# Reading a minibinder interface on a DUF507 domain-containing protein

The target is a DUF507 domain-containing protein.

Target sequence: MRVSRDKVNKVAHVVTDALAEMSEVEFLEDRNTLRLEVRKILEDLLNQEEKIDQAARHKIDNQKRTILEGSQEWDILYRKYYNEEVKKLGV

Starting binder, the first parent: DDDDDDDDERERRRERRIRRRIRRFLRRILRLLAVLLRGDFFRRRIDVIVDKIIKRLGLRLRRA

Computed backbone of the complex, before any changes:
Amino acid sequence: MRVSRDKVNKVAHVVTDALAEMSEVEFLEDRNTLRLEVRKILEDLLNQEEKIDQAARHKIDNQKRTILEGSQEWDILYRKYYNEEVKKLGV
Amino acid sequence: DDDDDDDDERERRRERRIRRRIRRFLRRILRLLAVLLRGDFFRRRIDVIVDKIIKRLGLRLRRA
């Protein structure tokens, strides 16, 4: 479930480049520093999502019987546990 | 003294207007890019990301 490092870098570049083109905006830091800060914000959020995914999968693996990934039952449990973990973080 | 107060309020209104445009712009870009970044999780958190970008980066608004 991990977003590639290249995709995160691309998003940070697009955001920073778009801000740099706004005539009303002046950067207090150099442009590369701004881009790295945007990247860090995105990476921190994506690392949280990876932990949520892993926690949900762990709860399914702890069931008394094997539940195959891709089955309807797996999808129902994954969605349930995933949303529970999101609530722990987002509120 | 009165001139200074009027100039400050006019500049604050300008800053608020520009920040609203920056927020709208960032929301649009991040919504389009959410597909690349785990769409649903990101989409629900776009406003948090926008707030962090604006606050963390200390964007200076060019005066005129």
């Amino acid at each position: 479930m991990r977003v590639s490092r290249d995709k995160v870098n691309k998003v940070a570049h697009v955001v920073t480049d778009a801000l740099a083109e706004m005539s009303e905006v002046e950067f207090l830091e150099d442009r590369n520093t701004l881009r790295l800060e945007v990247r860090k914000i995105l990476e921190d959020l994506l690392n949280q999502e990876e932990k949520i995914d892993q926690a949900a999968r762990h709860k399914i693996d702890n069931q008394k019987r094997t539940i195959l990934e891709g089955s309807q039952e797996w999808d129902i449990l994954y969605r349930k546990y995933y949303n529970e973990e999101v609530k722990k973080l987002g509120v | 003294d009165d001139d200074d107060d009027d100039d400050d309020e006019r500049e604050r209104r300008r800053e608020r207007r520009i920040r609203r445009r920056i927020r709208r712009f960032l929301r649009r870009i991040l919504r389009l890019l959410a597909v690349l970044l785990r769409g649903d999780f990101f989409r629900r958190r776009i406003d948090v990301i926008v707030d962090k970008i604006i606050k963390r980066l200390g964007l200076r608004l060019r005066r005129a």

Every structure here, and the direction of every binding change, is a computer prediction that no measurement has confirmed.

## Helix 2, the strand and the loop before it

What happens when the parent takes p.Asp2Glu/p.Arg45Met, one mutation near the start of helix 1 and one in helix 2?

Result: Predicted binding is improved, and this mutant becomes the parent. Residue 2 has no steady target contact either way. Arg45 lies against the target's Leu45, whereas Met45 reaches the target's Leu89 and Val91. Nearby, binder Phe41 gains Leu89, and Arg44 gains a hydrogen bond to Asn83 and contact with Val86. A nonpolar side chain probably suits this greasy patch better than a charged one, though the two mutations are not separated.

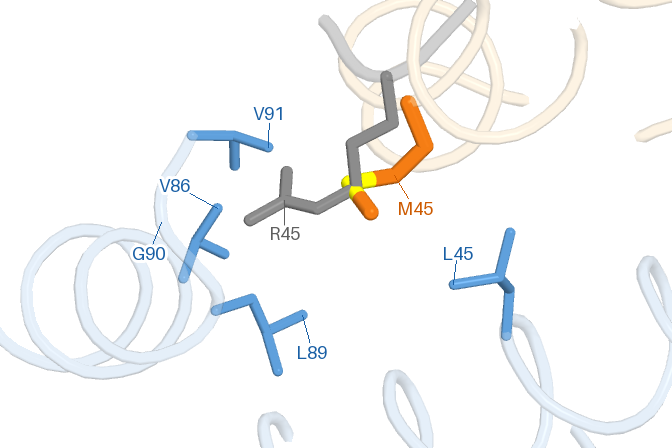
Close-up of p.Arg45Met, with the old side chain gray, the new one orange and the target's Leu45, Val86, Leu89, Gly90 and Val91 blue. In every panel, a dashed line is a polar contact in that particular model; the description keeps to bonds found in a majority of the models.

Can the binder's 57–60 stretch be trimmed with p.Leu57Val/p.Arg60Ala?

Result: Predicted binding is essentially unchanged, so the parent stays. Val57 still rests on the target's Leu34. Ala60 gives up side-chain contact with the target's Glu26 but keeps the backbone-to-backbone hydrogen bond there, along with contact to Leu28. That surviving backbone pairing may be why the smaller side chains cost so little.

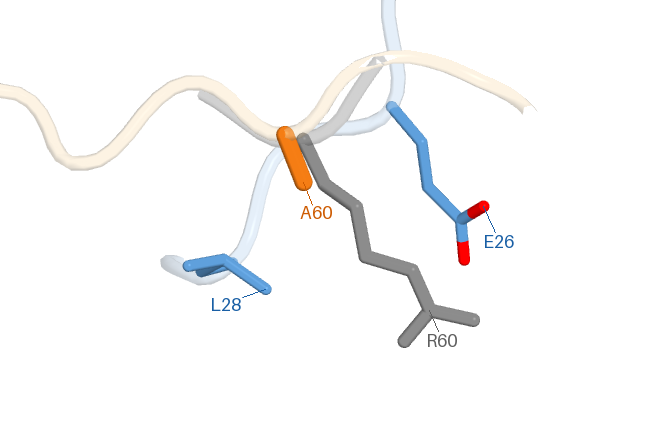
Close-up of p.Arg60Ala beside the target's Glu26 and Leu28.

Is there room for p.Leu26Trp/p.Gly58Met, in helix 1 and the loop before the strand?

Result: This mutant is expected to hurt binding badly, and the parent is kept. In the parent, Leu26 sits against the target's Leu19 and Gly58 only grazes Leu28. The mutant's modelled placement is too uncertain to read new contacts from. Both new side chains are much larger, so crowding is a possible cause, but neither mutation can be singled out.

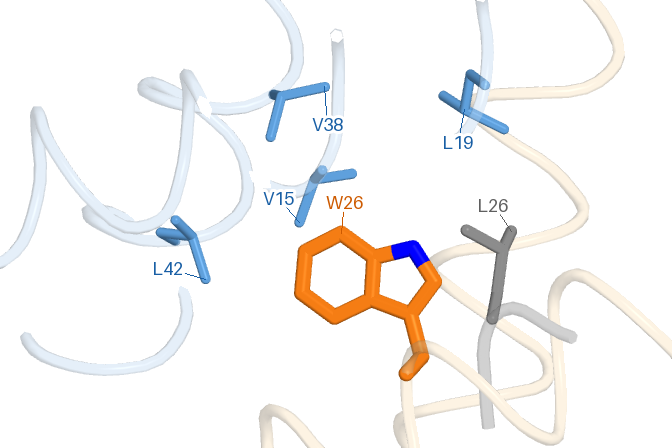
Close-up of p.Leu26Trp near the target's Val15, Leu19, Val38 and Leu42.

What do p.Arg38Ala/p.Gly58Pro do, one after helix 1 and the other in the loop before the strand?

Result: Computed binding goes up, and both mutations carry forward in the new parent. Residue 38 has no steady contact before or after. Gly58 merely grazes the target's Leu28; Pro58 forms a backbone-to-backbone hydrogen bond with it and lies against Glu29 and Leu34. Binder Leu57 also gains Glu37, Arg60 a salt bridge with Glu26, and Arg62 contact with Val25. Proline probably helps by offering nonpolar surface that glycine lacks, but the pair was changed together.

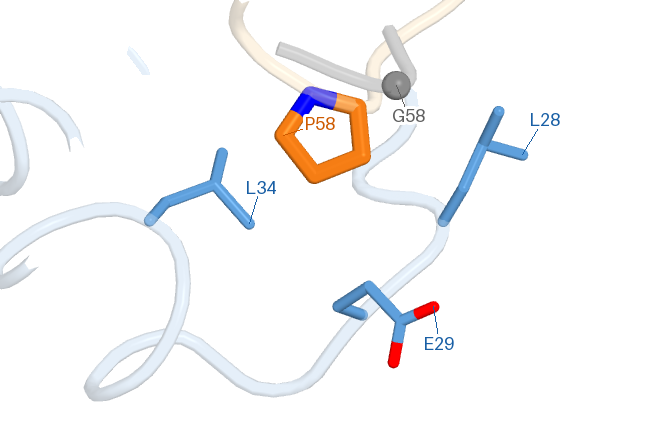
Close-up of p.Gly58Pro with the target's Leu28, Glu29 and Leu34.

## Where helix 1 ends and helix 2 begins

Does p.Leu37Pro/p.Phe41Trp suit the two helix ends?

Result: The mutant is predicted to weaken binding, so the parent stands. Leu37 rests on the target's Lys7, while Pro37 shifts to Arg2. Trp41 keeps Phe41's neighbors Leu45, Glu49 and Leu89, adds Gln48, Ile52 and Val86, and hydrogen-bonds to the backbone of Leu45. Along helix 1, however, Ile22 loses Val25, Leu26 swaps Leu19 for Val15, and Leu33 loses Val14. Proline fits poorly inside helices, which may explain the disturbance.

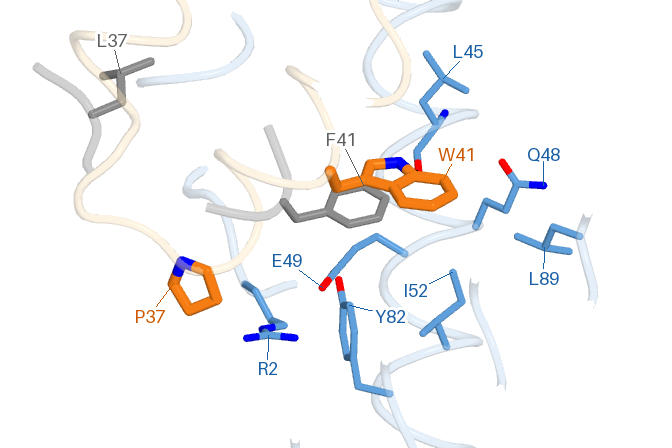
Close-up of p.Leu37Pro and p.Phe41Trp with the target's Arg2, Leu45, Gln48, Glu49, Ile52, Tyr82 and Leu89.

Does a polar side chain do better at the first of these positions, in p.Leu37Gln/p.Phe41Trp?

Result: Predicted binding is sharply reduced, and the parent remains. Gln37 loses side-chain contact with the target's Lys7, although its backbone now hydrogen-bonds to that residue. Trp41 touches Leu42, Leu45, Leu46 and Glu49 but no longer Leu89. Binder Arg44 also loses Asn83 and Val86. Replacing nonpolar Leu37 with a polar residue may contribute; the part played by Trp41 is unresolved.

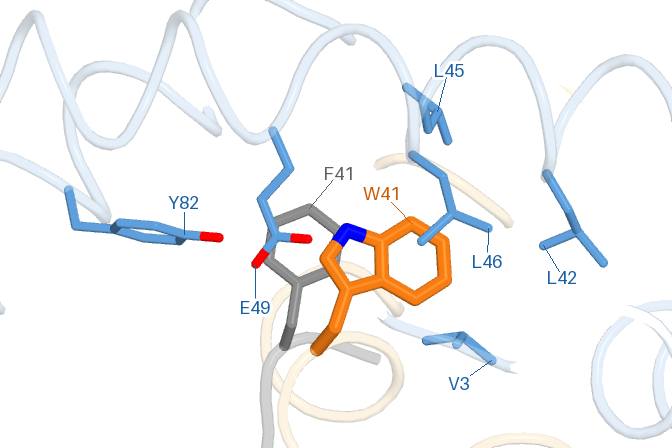
Close-up of p.Phe41Trp, the old binder laid onto the new pose, with the target's Val3, Leu42, Leu45, Leu46, Glu49 and Tyr82.

How does the interface take p.Leu26Tyr/p.Phe41Ala/p.Val48Tyr, which enlarges two side chains and shrinks one?

Result: Computed binding goes down by a large margin, leaving the parent in place. The parent's Leu26 meets the target's Leu19, Phe41 meets Leu45, Glu49 and Leu89, and Val48 meets Leu45. The mutant has no reliable modelled placement, so its contacts cannot be compared. Two bulkier, more polar tyrosines may fit these nonpolar surroundings poorly, but the mutations are not separated.

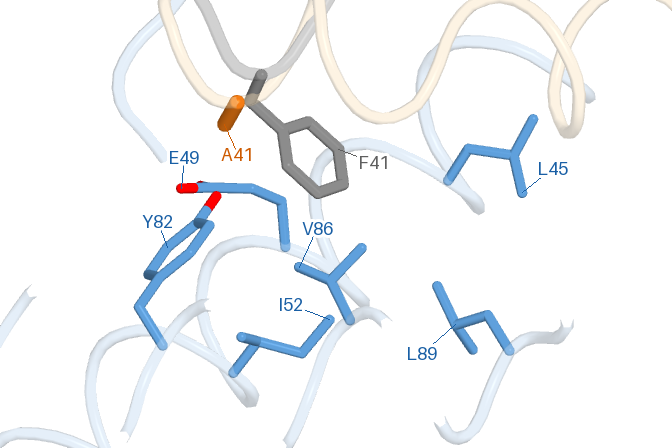
Close-up of p.Phe41Ala with the target's Leu45, Glu49, Ile52, Tyr82, Val86 and Leu89.

## The loop, the strand and the middle of the helices

Can p.Leu57Ile/p.Pro58Phe reshape the loop before the strand?

Result: It is expected to hurt, and the parent is unchanged. Leu57 touches the target's Leu34, Glu37 and Val38; Ile57 keeps only Leu34. Phe58 still lies on Leu28 but loses the backbone hydrogen bond there and Pro58's contacts with Glu29 and Leu34. Binder Arg60 also loses its salt bridge with Glu26. The larger aromatic ring probably does not make up for these losses.

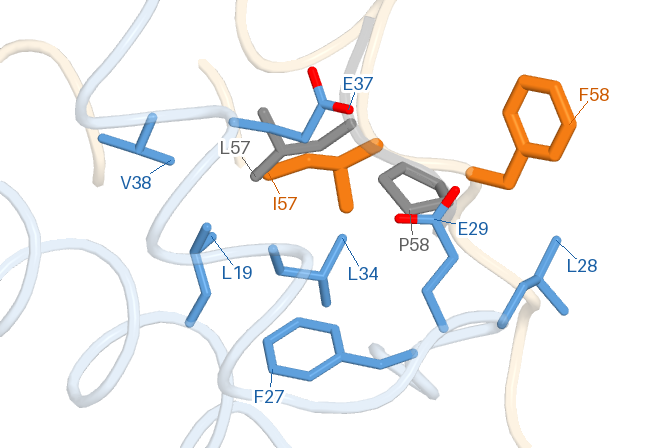
Close-up of p.Leu57Ile and p.Pro58Phe with the target's Leu19, Phe27, Leu28, Glu29, Leu34, Glu37 and Val38.

Does the shape of a nonpolar side chain matter in p.Leu30Met/p.Met45Val, one mutation on each helix?

Result: Predicted binding barely moves, and the parent is retained. Leu30 only brushes the target's Val11 and Val15; Met30 does the same and also brushes Leu42. Met45 rests on Leu45 and Val91, while Val45 has just light contact with Val86 and Leu89. Both positions stay nonpolar, which may explain the tolerance.

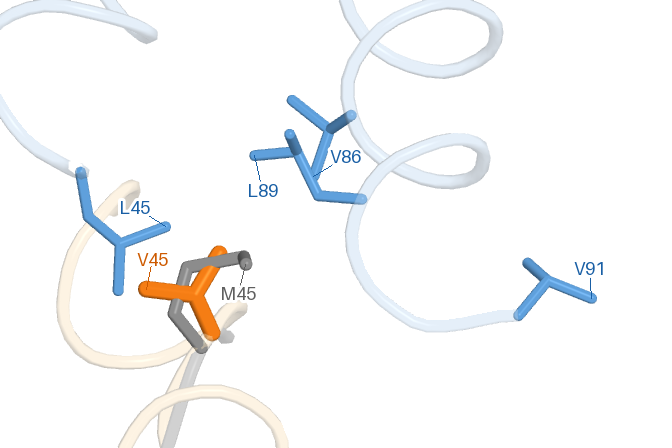
Close-up of p.Met45Val with the target's Leu45, Val86, Leu89 and Val91.

What if two arginines change, in p.Arg44Lys/p.Arg60Leu?

Result: This mutant is predicted to weaken binding, so it is not carried forward. Arg44 hydrogen-bonds to the target's Asn83 and lies on Val86; Lys44 only skims Asn83. Arg60 has both a backbone pairing and a salt bridge with Glu26, and Leu60 loses both. Binder Leu57 and Pro58 also lose contacts. Leucine has no charge to offer Glu26, a likely part of the cost.

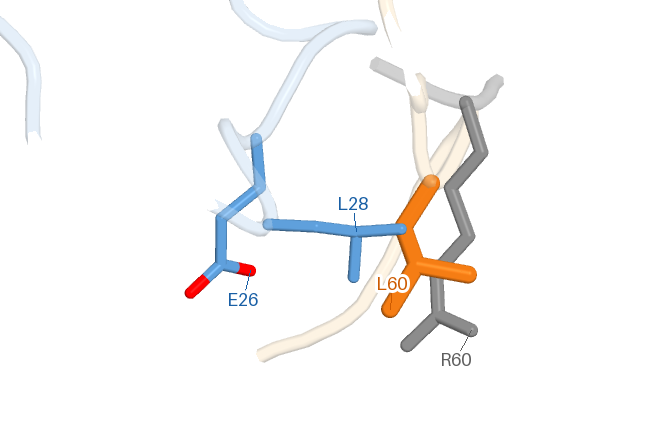
Close-up of p.Arg60Leu with the target's Glu26 and Leu28.

## The helix faces and the strand edge

Will the helix 1 face accept a polar ring in p.Ile29His/p.Leu61Ala, which also trims the strand?

Result: Computed binding goes down, and the parent holds. Ile29 lightly touches the target's Val14 and Ala18, whereas His29 reaches only Ala18. Residue 61 just skims Glu24 in both versions. Farther off, binder Phe41 loses Leu89 and Arg44 loses Asn83 and Val86, despite new contacts with Val3 and Lys7. Histidine's polarity probably suits Val14 and Ala18 less well.

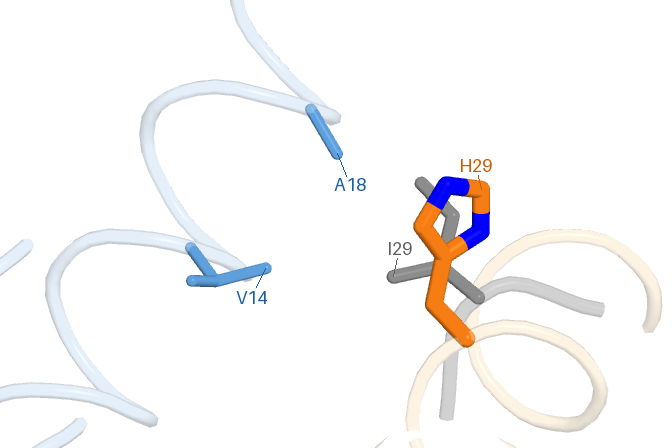
Close-up of p.Ile29His with the target's Val14 and Ala18.

What follows from p.Phe41Trp/p.Leu57Met/p.Arg60Glu, spanning helix 2, the loop and the strand?

Result: Predicted binding is heavily reduced, and the parent stays. Trp41 gains a hydrogen bond to the backbone of the target's Leu45 and contacts Gln48, Ile52 and Val86, but loses Leu89. Met57 keeps Leu34 and Val38 without Glu37. Glu60 retains Leu28 but loses the backbone pairing and salt bridge with Glu26. Placing a negative charge near the target's negative Glu26 is a likely contributor.

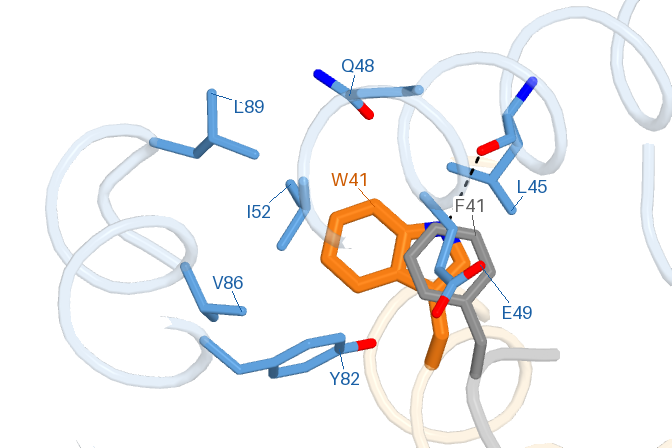
Close-up of p.Phe41Trp with the target's Leu45, Gln48, Glu49, Ile52, Tyr82, Val86 and Leu89.

Does more reach help in p.Ile22Met/p.Leu57Phe, in helix 1 and the loop?

Result: The mutant is expected to hurt, so the parent is kept. Binder Met22 stays on the target's Met22 but loses Val25. Phe57 gains Leu19 and Phe27 and keeps Leu34 and Val38, losing Glu37. Meanwhile binder Arg56 loses Ile41, and Arg62 loses its hydrogen bond to the backbone of Ser23. The bulkier Phe57 may unsettle its neighbors, though the pair is not separated.

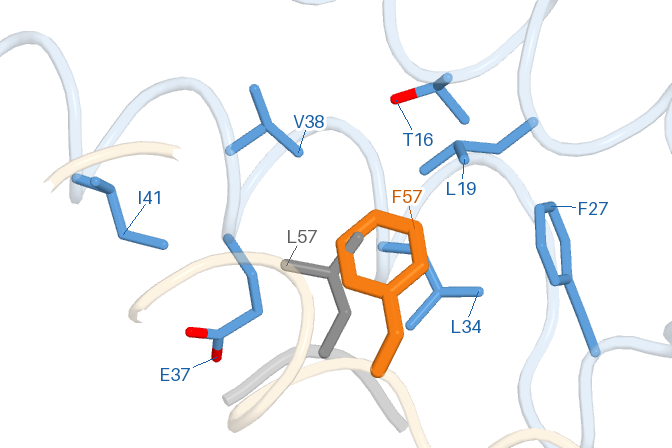
Close-up of p.Leu57Phe with the target's Thr16, Leu19, Phe27, Leu34, Glu37, Val38 and Ile41.

How much trimming does p.Ile53Ser/p.Leu57Ile/p.Arg60Ala allow, from helix 2 to the strand?

Result: A large drop in binding is predicted, and the parent remains. Ile53 brushes the target's Val15, Leu19 and Ile41; Ser53 brushes only Ile41. Ile57 loses Glu37. Ala60 keeps its backbone pairing with Glu26 but not the salt bridge. Small, polar serine may be a poor match for nonpolar neighbors, yet the three effects cannot be divided.

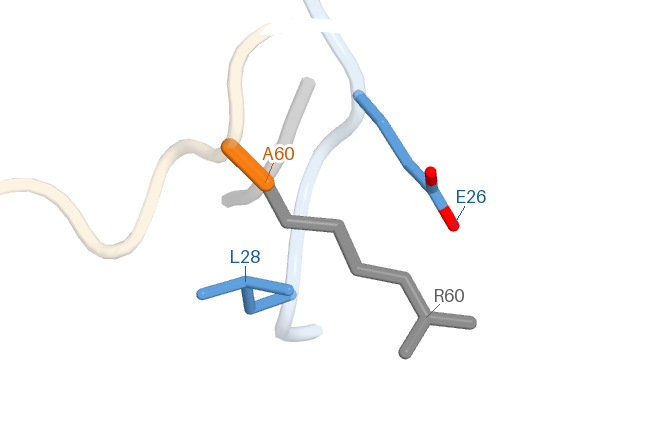
Close-up of p.Arg60Ala with the target's Glu26 and Leu28.

Are subtler nonpolar swaps tolerated in p.Leu26Ile/p.Phe41Leu, one on each helix?

Result: Computed binding falls far below the parent's, and the parent stays. Ile26 keeps the target's Leu19. Leu41 loses Leu45, Glu49 and Leu89, and only skims Tyr78 and Tyr82. Binder Leu57 also loses Leu34, while Leu37 gains Val3 and Ile53 gains Ile41. These contacts do not fully explain so large a fall.

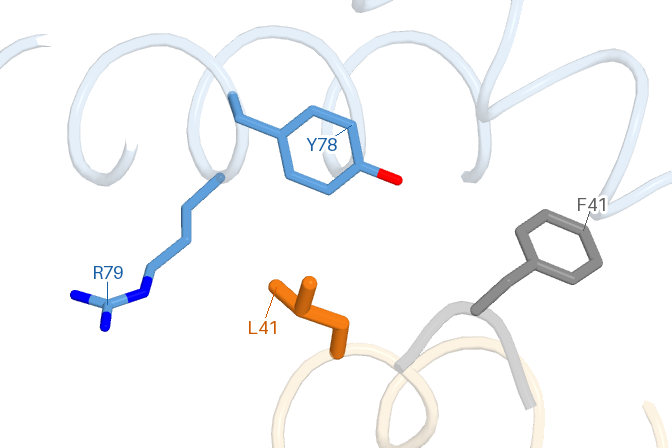
Close-up of p.Phe41Leu, the old binder laid onto the new pose, with the target's Tyr78 and Arg79.

## The turn between the helices and the ends of the interface

What does a negative charge do in the turn, in p.Gly39Glu/p.Phe42Leu/p.Val50Ala?

Result: The mutant is predicted to strengthen binding and becomes the parent, with all three mutations. Gly39 has no steady contact, but Glu39 lies on the target's Val3 and Lys7 and forms a salt bridge with Lys7. Leu42 keeps Phe42's contact with Val11, and residue 50 stays uninvolved. Binder Arg44 trades Asn83 and Val86 for Tyr82 and a salt bridge with Glu49. Opposite charges at Glu39 and Lys7 probably help, though the mutations came together.

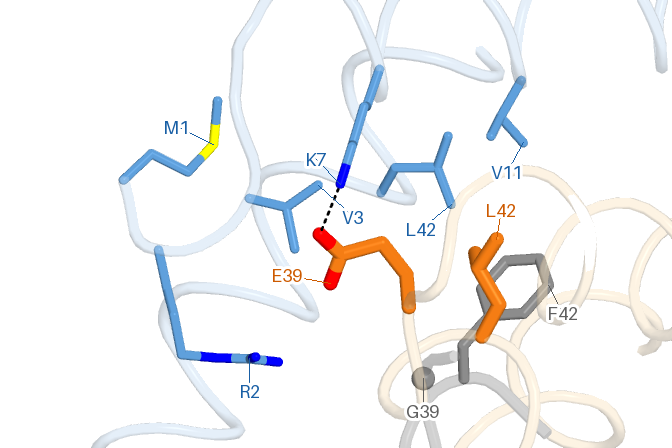
Close-up of p.Gly39Glu and p.Phe42Leu with the target's Met1, Arg2, Val3, Lys7, Val11 and Leu42.

Can the parent absorb p.Arg21Met/p.Phe41Ala/p.Leu61Ile, on both helices and the strand?

Result: Predicted binding is improved, and this mutant is the new parent. Met21 still lies against the target's Glu24 but loses Arg21's salt bridge. Ala41 keeps Glu49 and drops Leu45 and Leu46. Ile61 skims Glu24 as Leu61 did. Binder Met45 gains Leu45, Ile53 gains Ile41, and Arg62's side chain hydrogen-bonds to the backbone of Ser23. With losses as well as gains, the contacts do not clearly explain the improvement.

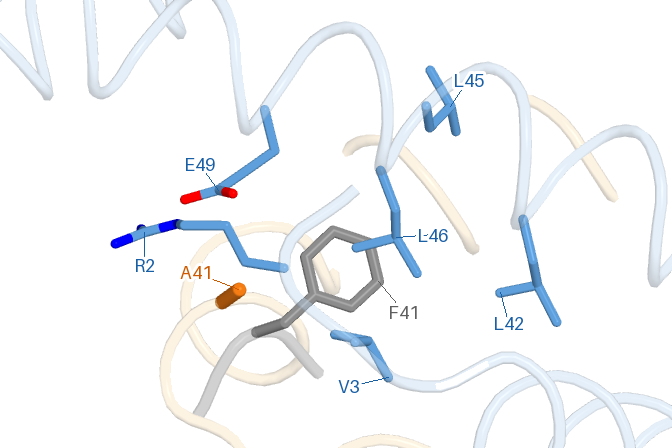
Close-up of p.Phe41Ala with the target's Arg2, Val3, Leu42, Leu45, Leu46 and Glu49.

What becomes of p.Glu9Pro/p.Leu37Gln/p.Lys52Arg, two mutations in helix 1 and one in helix 2?

Result: It is expected to hurt severely, and the parent is kept. Residue 9 has no steady contact either way. Leu37 touches the target's Lys7 and hydrogen-bonds to it through its backbone; Gln37 does neither. Arg52 keeps Leu45 and adds Ile41. The whole binder shifts, and Ile22 exchanges Met22 and Val25 for Leu19. Losing nonpolar Leu37 may contribute, but the shift blurs any single cause.

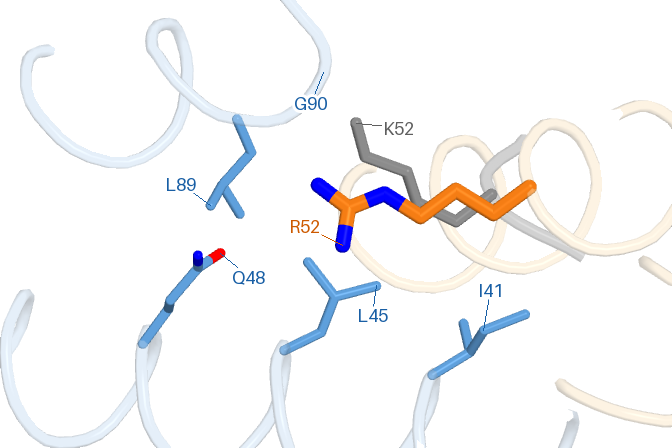
Close-up of p.Lys52Arg with the target's Ile41, Leu45, Gln48, Leu89 and Gly90.

And p.Leu33Gly/p.Leu37Gln/p.Lys52Arg, which puts glycine in helix 1?

Result: Again predicted binding is strongly reduced, and the parent stands. Leu33 covers the target's Val11 and Val14, while Gly33 has no steady contact; neither does Gln37. Arg52 gains a salt bridge with Asp44 and a hydrogen bond to the backbone of Gly90. The binder shifts here too, and Phe25 and Ile29 move onto Val14. Glycine's missing side chain is a probable part of the loss, which Arg52's new contacts do not offset.

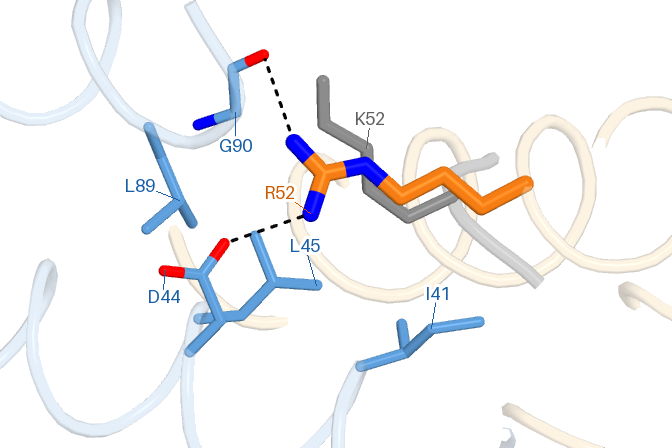
Close-up of p.Lys52Arg with the target's Ile41, Asp44, Leu45, Leu89 and Gly90.

## The whole complex

The overall best is the p.Arg21Met/p.Phe41Ala/p.Leu61Ile mutant, which also carries every mutation kept before it. Its predicted binding is far better than the starting design's.

Best design: DEDDDDDDERERRRERRIRRMIRRFLRRILRLLAVLLAEDALRRMIDVIADKIIKRLPLRIRRA

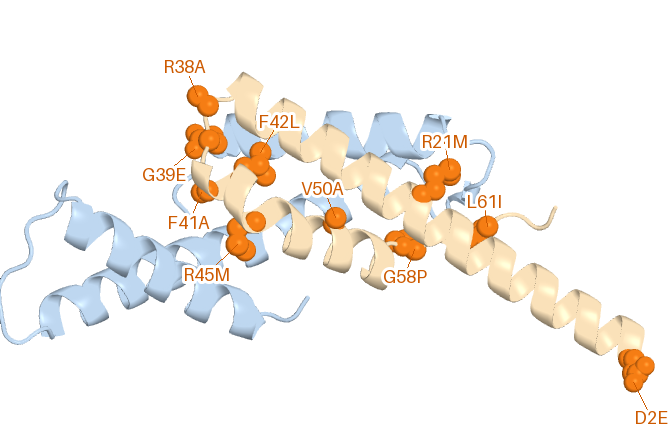
The whole final complex, with the target pale blue, the binder pale orange and the side chains that differ from the start shown as orange spheres.

## What this target wants from a binder

The predictions favor a nonpolar helix 1 face. Binder Ile22, Phe25, Leu26 and Leu33 cover the target's Met22, Val25, Ala18, Leu19, Val11 and Val14. Every replacement tried at Leu26 (Trp, Tyr, Ile) sits in a mutant that fares much worse, always with other mutations. Leu37 also looks worth keeping: proline and glutamine there appear only in weakened mutants.

In the turn, an acid at position 39 is favored opposite the target's Lys7. On helix 2, nonpolar residues at 45, 48, 49 and 53 suit the target's Leu42, Leu45, Ile41 and Leu89; at 45, methionine and valine score alike. Position 41 is less clear. Tryptophan and leucine occur only in weakened mutants, while alanine occurs in both a failed mutant and the best one.

At the loop and strand, leucine at 57 and proline at 58 are favored, with arginine at 56 and 60 facing the target's Glu37 and Glu26. Alanine at 60 is tolerated once, but an acid there is best avoided. So are polar residues against the nonpolar patches, and oversized side chains at 26 and 58. Most of these lessons come from combined mutations, so each is a lead to test, not a rule.